The target was an acyl carrier protein from Bacteroidota.

Target sequence: MESFLEKIKEALEIEDRDISMNDSFKDYDEWDSLNRLSLIVMIDEEYGVQIAEDKMNTCVSLMDLYEEIQKMK

Starting antibody Fv, with heavy (HC) and light (LC) chains each numbered sequentially: VH: EVKLVESGGDLVKPGGSLKLSCAASGFTFSRYGMSWVRQTPDKRLEWVATITAKGDSTYYPDSVKGRFTISRDNAKNTLYLQMSSLKSEDTAMYYCARNVGKGNMLLVYWGQGTTVTVSS VL: DIELTQSPSSLTVTAGEKVTMSCKSSQSLGYYGDSQYILTWYQQKPGQPPKLLIYWASSRASGVPDRFTGSGSGRDFTLTISSVQAEDLAVYYCQNSDRTKATFGAGTKLELK

Structure prediction before any mutation:
Amino acid sequence: MESFLEKIKEALEIEDRDISMNDSFKDYDEWDSLNRLSLIVMIDEEYGVQIAEDKMNTCVSLMDLYEEIQKMK
Amino acid sequence: EVKLVESGGDLVKPGGSLKLSCAASGFTFSRYGMSWVRQTPDKRLEWVATITAKGDSTYYPDSVKGRFTISRDNAKNTLYLQMSSLKSEDTAMYYCARNVGKGNMLLVYWGQGTTVTVSS
Amino acid sequence: DIELTQSPSSLTVTAGEKVTMSCKSSQSLGYYGDSQYILTWYQQKPGQPPKLLIYWASSRASGVPDRFTGSGSGRDFTLTISSVQAEDLAVYYCQNSDRTKATFGAGTKLELK
């Protein structure tokens, strides 16, 4: 989980704060179309999971996303 | 702001060599794969090289394999393209581009390009 | 290797018209995930580098206006501009790539009357 949060921060280029598994990540100021793409690609490269955009769109929290990644492994 | 600035384009004779540079800023350079793409005078785009974020893998099309070498210096935030045995077909505008991921070759940011002319 | 054939090579239209251009692959393209074909569109305005426009056949890149729509499947892909604006004057390129190689189409040049 901590490694996941660090990878999220790297993909979204968040350097100035901590983030939490309970965050609604689509509410981040950094959230946009390019950063959604960067996140999906990071998940493939780091976890070997090709999450579709429509599946990503159904996730609300970082915990939701993490659980989806673990389920698809 | 992501910024990519190519340099080193010049007029060279066939058989010559040239080294291009791309200075990167506005992002963490070592996190992203990088690519060179050229645009020939007829406006066609041709991919010519890709290097992974760590520099541990490089890829080339057959048209330049063995003649071109992509490299990077992550401490200097700089991408390079060493070109040798240059041919008239290598005449193009050479763009530096940032991949979306460590290796994934969606080219999300492009520089302004540097012109290479190979002519007798 | 995959070849991408773009048509037409050029288009001349009036501002406000709907424009459709084609990118056809020599082979069925691969997916990202379970349904997103790996077909990219770039826009290159005069005197500028290419800019990412559409990825995975139909997803708009950041800042791309809603008038741009990518569609298609398998081998046959389309870029549509619903109401052409003056700033859309450009060459449009399709691309297919994986982690080791990329292929571009020859481009479709959009001109305004």
């Amino acid at each position: 989980m901590e490694s996941f949060l660090e990878k999220i921060k790297e993909a979204l280029e968040i350097e100035d704060r901590d983030i939490s598994m309970n965050d609604s990540f689509k509410d981040y100021d950094e959230w946009d179309s390019l950063n959604r793409l960067s996140l999906i690609v990071m998940i493939d490269e780091e976890y070997g999971v090709q999450i579709a955009e429509d599946k990503m769109n159904t996730c609300v929290s970082l915990m939701d996303l993490y659980e989806e990644i673990q389920k698809m492994k | 702001e992501v910024k990519l600035v190519e340099s080193g384009g010049d007029l060279v004779k066939p058989g010559g060599s040239l080294k291009l540079s791309c200075a990167a800023s506005g992002f963490t350079f070592s996190r992203y794969g990088m690519s060179w793409v050229r645009q020939t005078p007829d406006k066609r785009l041709e991919w010519v090289a890709t290097i992974t974020a760590k520099g541990d893998s490089t890829y080339y099309p057959d048209s330049v394999k063995g003649r071109f070498t992509i490299s990077r210096d992550n401490a200097k935030n700089t991408l390079y393209l060493q070109m040798s045995s240059l041919k008239s077909e290598d005449t193009a505008m050479y763009y530096c581009a940032r991949n979306v991921g460590k290796g994934n070759m969606l080219l999300v940011y492009w520089g302004q390009g540097t012109t290479v002319t190979v002519s007798s | 290797d995959i070849e991408l054939t773009q048509s037409p090579s050029s288009l001349t239209v009036t501002a406000g018209e709907k424009v459709t251009m084609s990118c056809k692959s020599s082979q069925s393209l691969g997916y990202y995930g379970d349904s997103q074909y790996i077909l990219t569109w770039y826009q290159q305005k005069p005197g500028q580098p290419p800019k990412l426009l559409i990825y995975w056949a139909s997803s708009r890149a950041s800042g791309v206006p809603d008038r741009f729509t990518g569609s298609g499947s398998g081998r046959d892909f389309t870029l549509t501009i619903s109401s052409v604006q003056a700033e859309d004057l450009a060459v449009y390129y399709c691309q297919n790539s994986d982690r080791t190689k990329a292929t571009f189409g020859a481009g479709t040049k959009l001109e305004l009357k």

All structures and effects described here were predicted by computation, not measured.

## Trial 1: HC 101 and LC 33

The starting design, as the first template, received HC Gly101→Ser and LC Gly33→Thr. Gly101, in CDR-H3, grazed target Val41 and Glu45, while Gly33, in CDR-L1, hydrogen-bonded through its backbone to target Gln50.

Computed binding went down. Ser101 bonded to target Glu45 and Thr33 rested on target Ala52, but the backbone bonds of LC 33 and HC Lys102 disappeared. The added side chains may have disturbed loop shapes that glycine allowed.

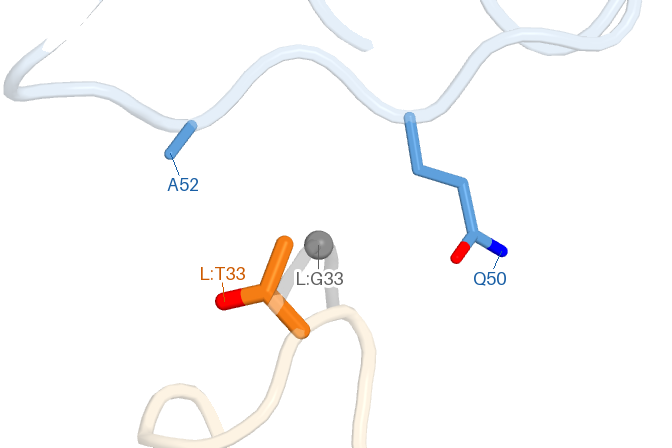
LC Gly33→Thr beside target Gln50 and Ala52, with the old side chain gray, the new one orange and target residues blue. In every panel, a dashed line is a polar contact in that particular model; the discussion ignores those that don't recur across predictions.

## Trial 2: HC 31 and LC 62

HC Arg31→Tyr was paired with LC Ser62→Phe. Arg31, in CDR-H1, lay against target Glu10 and bonded to its backbone; Ser62, in CDR-L2, brushed target Asp32, Ser33 and Leu34.

The modelled interface improved, and this variant became the template. Tyr31 packed on target Glu10 and Glu13, HC Thr28 gained bonds to target Glu13 and Glu15, and Phe62 remained peripheral. A ring lying along the glutamates may have seated CDR-H1 better, although neither mutation was tested alone.

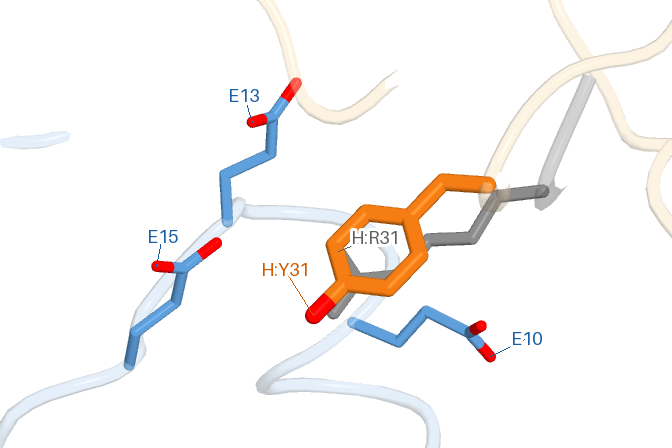
HC Arg31→Tyr with target Glu10, Glu13 and Glu15.

## Trial 3: HC 102 and LC 32

The mutations were HC Lys102→Asn and LC Tyr32→Ser. Lys102 formed salt bridges with target Glu10 and Glu46 and a backbone bond to target Glu45. Tyr32 packed on target Ile40, Asp44 and Gln50 and bonded to the Ile40 backbone.

The variant was a far poorer predicted binder and could not be placed reliably. Losing a complementary charge and a broad packing surface together probably removed too much support.

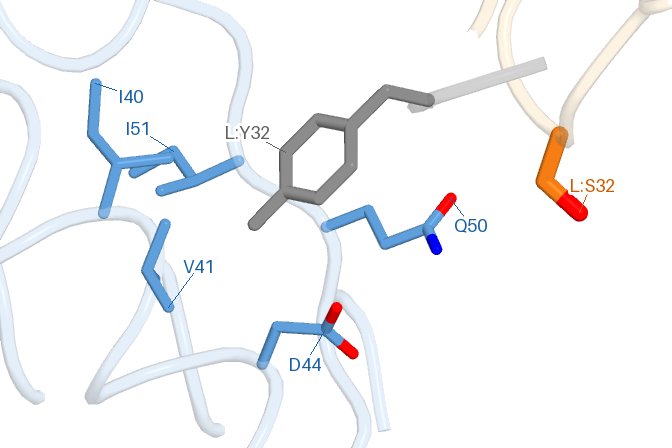
LC Tyr32→Ser, laid onto the template's pose, with target Ile40, Asp44 and Gln50.

## Trial 4: HC 100 and HC 108

HC Val100→Tyr and HC Val108→Met enlarged two CDR-H3 residues. Val100 sat on target Leu37 and Val41, and Val108 on target Leu34, all helical residues.

Computed binding fell sharply, and no dependable complex emerged. This hydrophobic patch may leave little room for larger side chains.

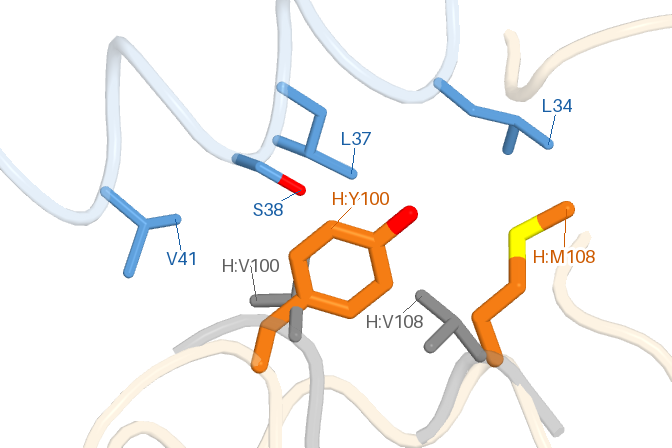
HC Val100→Tyr and HC Val108→Met with target Leu34, Leu37 and Val41.

## Trial 5: HC 100 and LC 62

HC Val100→Ala shortened the side chain spanning target Leu37 and Val41, while LC Phe62→Ser restored the original residue at the fringe of target Ser33 and Leu34.

The pair was computed to be strongly unfavorable. Ser62 bonded to target Ser33, but Ala100 reached only target Val41, and LC Trp56 stopped packing on target Glu53. Alanine probably underfilled the patch, though the reversion may also have contributed.

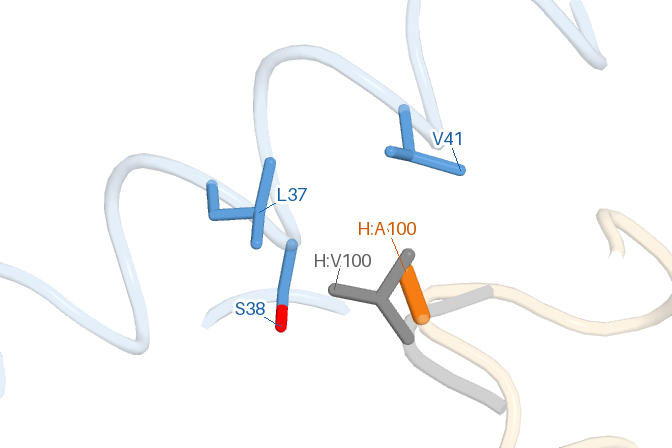
HC Val100→Ala with target Leu37, Ser38 and Val41.

## Trial 6: LC 32 and LC 62

LC Tyr32→Lys replaced the ring lying on target Ile40, Asp44 and Gln50, and LC Phe62→Leu altered the light contact with target Ser33 and Leu34.

This design was expected to be a weaker binder. Lys32 bonded only to the backbone of target Gly48, LC Gly33 lost its bond to target Gln50, and Leu62 skimmed target Ser33. Even near an aspartate, a flexible cation apparently could not replace the ring's packing.

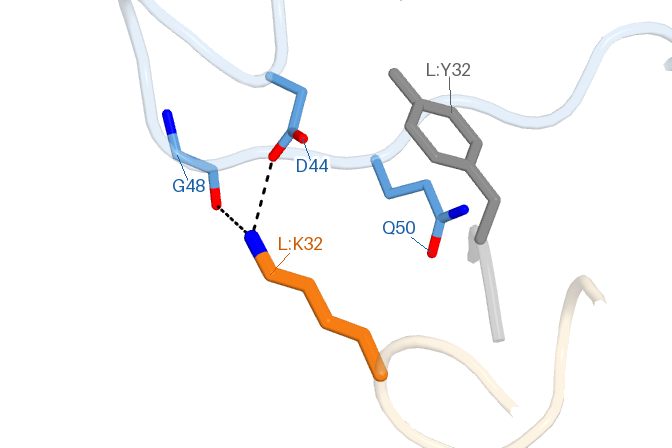
LC Tyr32→Lys near target Asp44, Gly48 and Gln50, with the template laid onto the new pose.

## Trial 7: HC 102 and LC 99

HC Lys102→Phe came with LC Arg99→Lys in CDR-L3. Lys102 paired with target Glu10 and Glu46, and Arg99 with target Glu45.

The modelled interface deteriorated severely, leaving the binding geometry uncertain. Since LC 99 kept its charge, the likelier cause was a nonpolar ring among carboxylates, although lysine may also have been an imperfect substitute for arginine.

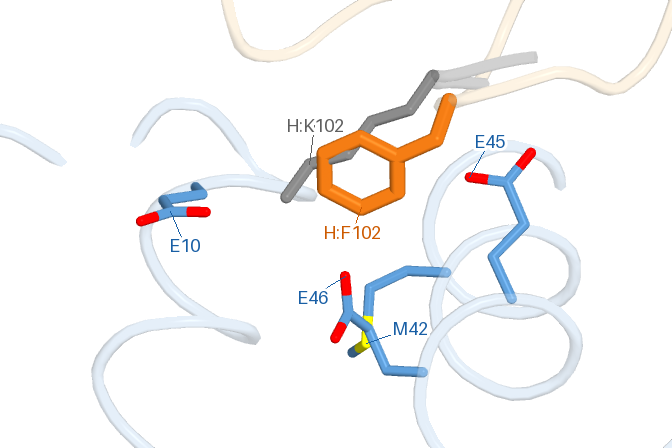
HC Lys102→Phe with target Glu10, Glu45 and Glu46.

## Trial 8: HC 28 and LC 32

HC Thr28→Arg changed a hydrogen-bonding partner of target Glu13 and Glu15. LC Tyr32→Ser again removed the ring from target Ile40, Asp44 and Gln50.

Computed binding declined. Arg28 packed on both glutamates and formed a salt bridge with Glu15, but Ser32 only grazed target Gln50, and LC Gly33 lost its bond there. The new ion pair seemingly could not repay the lost packing.

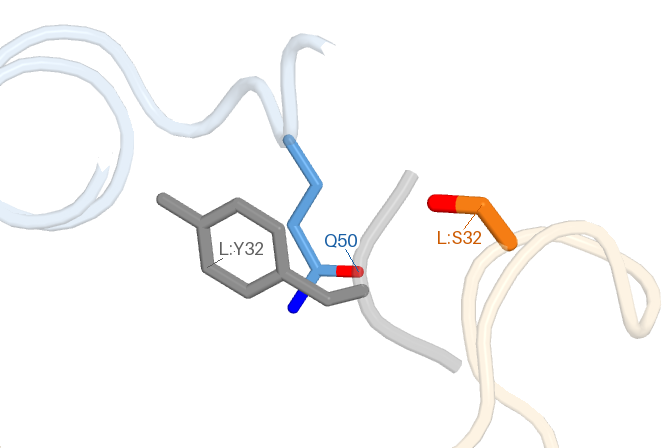
LC Tyr32→Ser near target Gln50, with the template laid onto the new pose.

## Trial 9: HC 31 and HC 100

HC Tyr31→Thr was combined with HC Val100→His. The tyrosine covered target Glu10 and Glu13, and the valine target Leu37 and Val41.

The result was a much poorer predicted binder with no trustworthy placement. Histidine is bulkier and more polar than valine and plausibly suited the patch badly, but the loss of Tyr31 could share the blame.

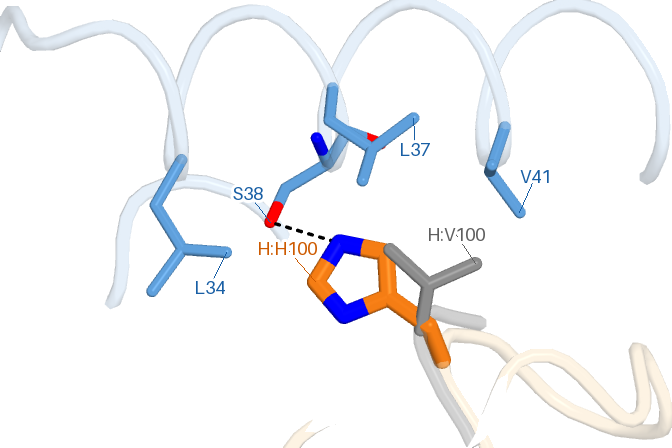
HC Val100→His with target Leu34, Leu37 and Val41.

## Trial 10: HC 106 and LC 56

HC Leu106→Ile and LC Trp56→Leu both altered neighbors of target Leu37. Leu106 packed on it from CDR-H3, while Trp56, in CDR-L2, also covered target Ile40 and Glu53.

Computed binding went up, and both mutations entered the template. Ile106 kept its contact, whereas Leu56 only brushed target Leu37. LC Tyr32 lost its bond to target Ile40 but gained packing on target Ile51, and LC Gly33 and Gln36 bonded to the backbones of target Gln50 and Glu53, respectively. Removing the bulky indole may have let CDR-L1 settle against the target, though the isoleucine's share was unresolved.

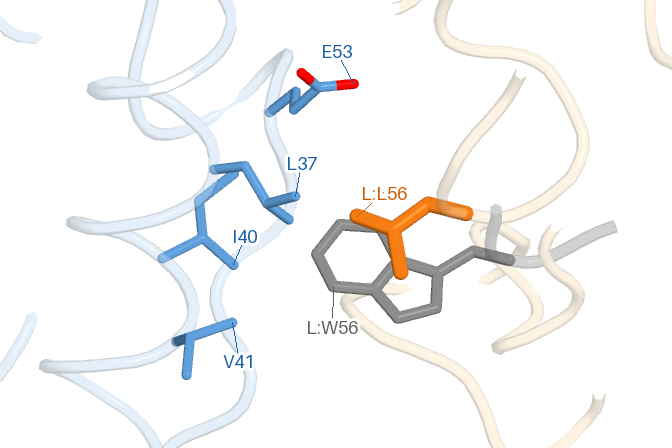
LC Trp56→Leu with target Leu37, Ile40 and Glu53.

## Trial 11: HC 102 and LC 60

HC Lys102→Ser removed the charge between target Glu10 and Glu46, and LC Arg60→Pro replaced a CDR-L2 residue at the edge of target Ser33.

The variant was expected to be a far weaker binder. Ser102 kept the backbone bond to target Glu45 and added another, but both salt bridges vanished, and Pro60 made no lasting contact. A neutral donor seemed insufficient here, although proline may also have distorted its loop.

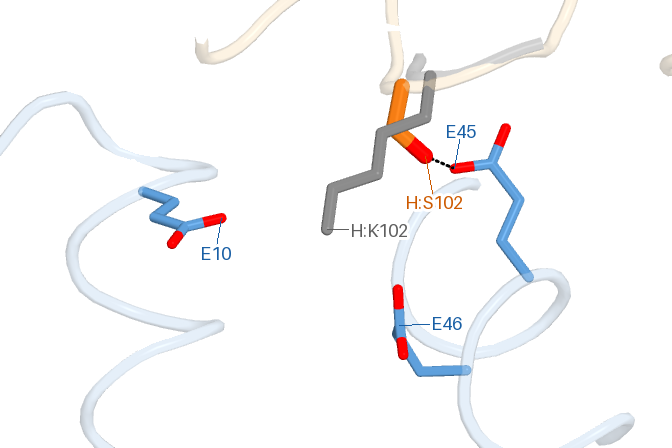
HC Lys102→Ser with target Glu10, Glu45 and Glu46.

## Trial 12: HC 27 and LC 32

HC Phe27→Ile accompanied LC Tyr32→Asp. Phe27, in CDR-H1, scarcely reached target Glu13, whereas Tyr32 packed on target Ile40, Asp44, Gln50 and Ile51 and bonded to Asp44.

Computed binding dropped steeply. Neither new residue held a contact, and the bonds from LC Gly33 to target Gln50 and from LC Gln36 to the target Glu53 side chain were lost. Besides lacking a ring, aspartate was probably repelled by target Asp44.

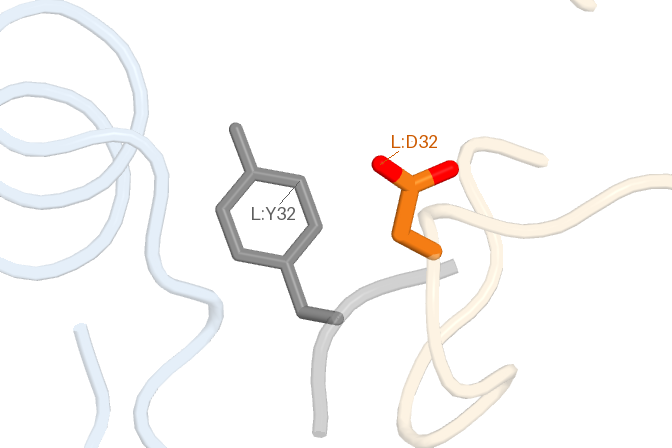
LC Tyr32→Asp, with the template laid onto the new pose.

## Trial 13: HC 32 and HC 103

HC Tyr32→Leu changed a residue that packed on and bonded to target Glu13. HC Gly103→Tyr added a side chain where the backbone bonded to target Glu45.

Computed binding was essentially unchanged, and the template stayed. Leu32 made only glancing contact with target Glu13, while Tyr103 retained the backbone bond and added packing and another bond to target Glu45. A loss at one site may have balanced a gain at the other.

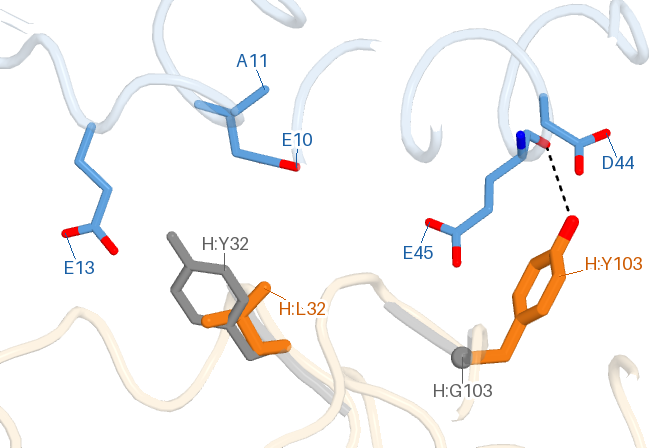
HC Tyr32→Leu and HC Gly103→Tyr with target Glu13 and Glu45.

## Trial 14: HC 104 and LC 32

The mutations were HC Asn104→Val and LC Tyr32→Arg. Asn104 packed on target Val41 and bonded through its backbone to target Glu45; Tyr32 spanned target Ile40, Asp44, Gln50 and Ile51.

The modelled interface deteriorated. Val104 preserved both contacts and also packed on target Glu45, but Arg32 found no stable partner, and LC Gly33 and Gln36 lost their bonds. The damage therefore probably arose in CDR-L1.

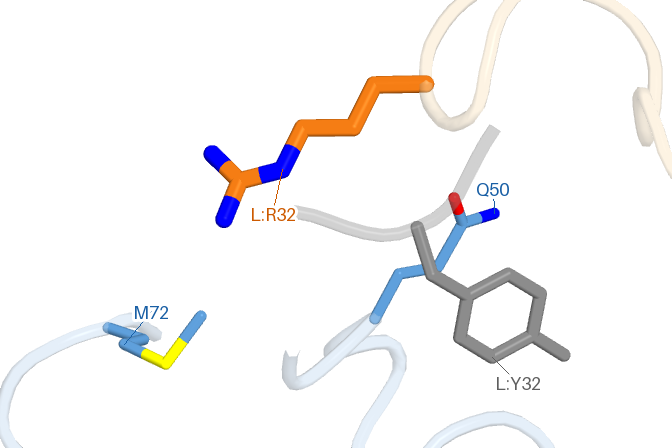
LC Tyr32→Arg near target Gln50 and Met72, with the template laid onto the new pose.

## Trial 15: HC 28 and HC 31

HC Thr28→Lys and HC Tyr31→Arg placed two positive charges in CDR-H1. Both old residues bonded to target Glu15, and Tyr31 also packed on target Glu10 and Glu13.

The variant was a comparable predicted binder and was not carried forward. Both new residues formed salt bridges with target Glu15, while Arg31 packed only on target Glu10. This acidic edge apparently accepted ion pairs about as readily as neutral bonds and ring packing.

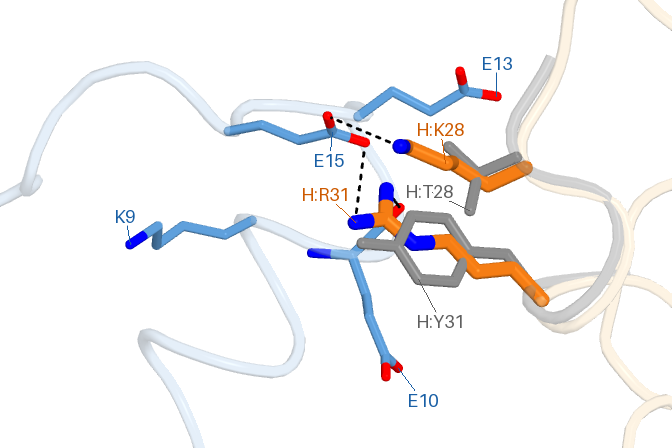
HC Tyr31→Arg and HC Thr28→Lys with target Glu10, Glu13 and Glu15.

## Trial 16: HC 108 and LC 32

HC Val108→Ser made the contact with target Leu34 polar. LC Tyr32→Phe removed the hydroxyl from the residue that bonded to target Asp44 and packed between target Ile40 and Ile51.

The combination was computed to be highly unfavorable. Ser108 hardly reached target Leu34, Phe32 packed only on target Gln50, and LC Gly33 and Gln36 each lost a bond. The hydroxyl may have positioned the ring, though lost hydrophobic packing at HC 108 could matter as much.

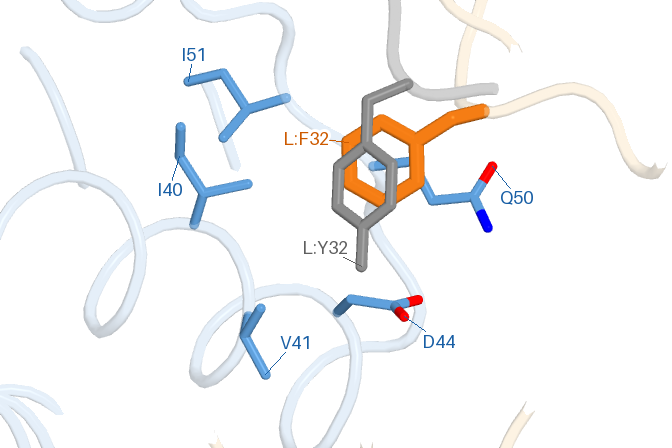
LC Tyr32→Phe with target Ile40, Asp44, Gln50 and Ile51.

## The final design

The best design came from trial 10 and carried HC Arg31→Tyr, HC Leu106→Ile, LC Trp56→Leu and LC Ser62→Phe. It was a far better predicted binder than the starting antibody, with moderate confidence in its modelled interface.

Final sequence: VH: EVKLVESGGDLVKPGGSLKLSCAASGFTFSYYGMSWVRQTPDKRLEWVATITAKGDSTYYPDSVKGRFTISRDNAKNTLYLQMSSLKSEDTAMYYCARNVGKGNMILVYWGQGTTVTVSS VL: DIELTQSPSSLTVTAGEKVTMSCKSSQSLGYYGDSQYILTWYQQKPGQPPKLLIYLASSRAFGVPDRFTGSGSGRDFTLTISSVQAEDLAVYYCQNSDRTKATFGAGTKLELK

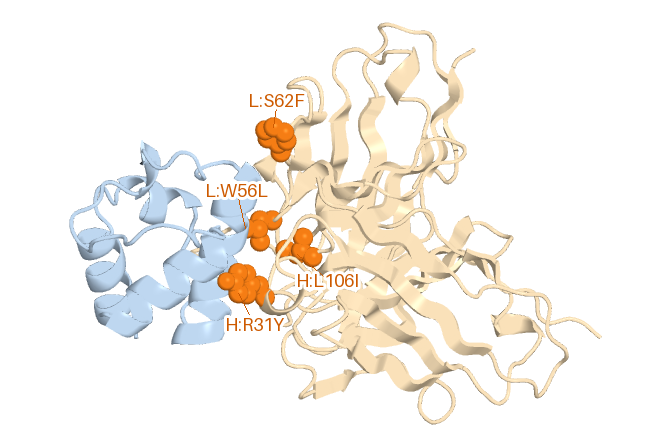
The final complex, with the target pale blue, the binder pale orange and side chains that differ from the start as orange spheres.

## What the target wants

The predictions favored compact hydrophobic residues on target Leu34, Leu37 and Val41, supplied by HC Val100, Ile106 and Val108, with HC Tyr109 alongside. They favored a positive charge at HC 102 between target Glu10 and Glu46, and CDR-H3 backbone bonds to target Glu45. At LC 32 they favored tyrosine, packing from target Ile40 to Ile51 and bonding to Asp44, supported by LC Gly33 and Gln36 along target Gln50 to Glu53. Leucine at LC 56 was favored together with HC Ile106, while CDR-H1 accepted either neutral hydrogen-bonding or cationic residues facing target Glu13 and Glu15.

The changes to avoid were resizing HC Val100 or Val108, neutralizing HC Lys102 and replacing LC Tyr32. All mutations were tested in pairs, so these preferences remained inferences from recurring patterns.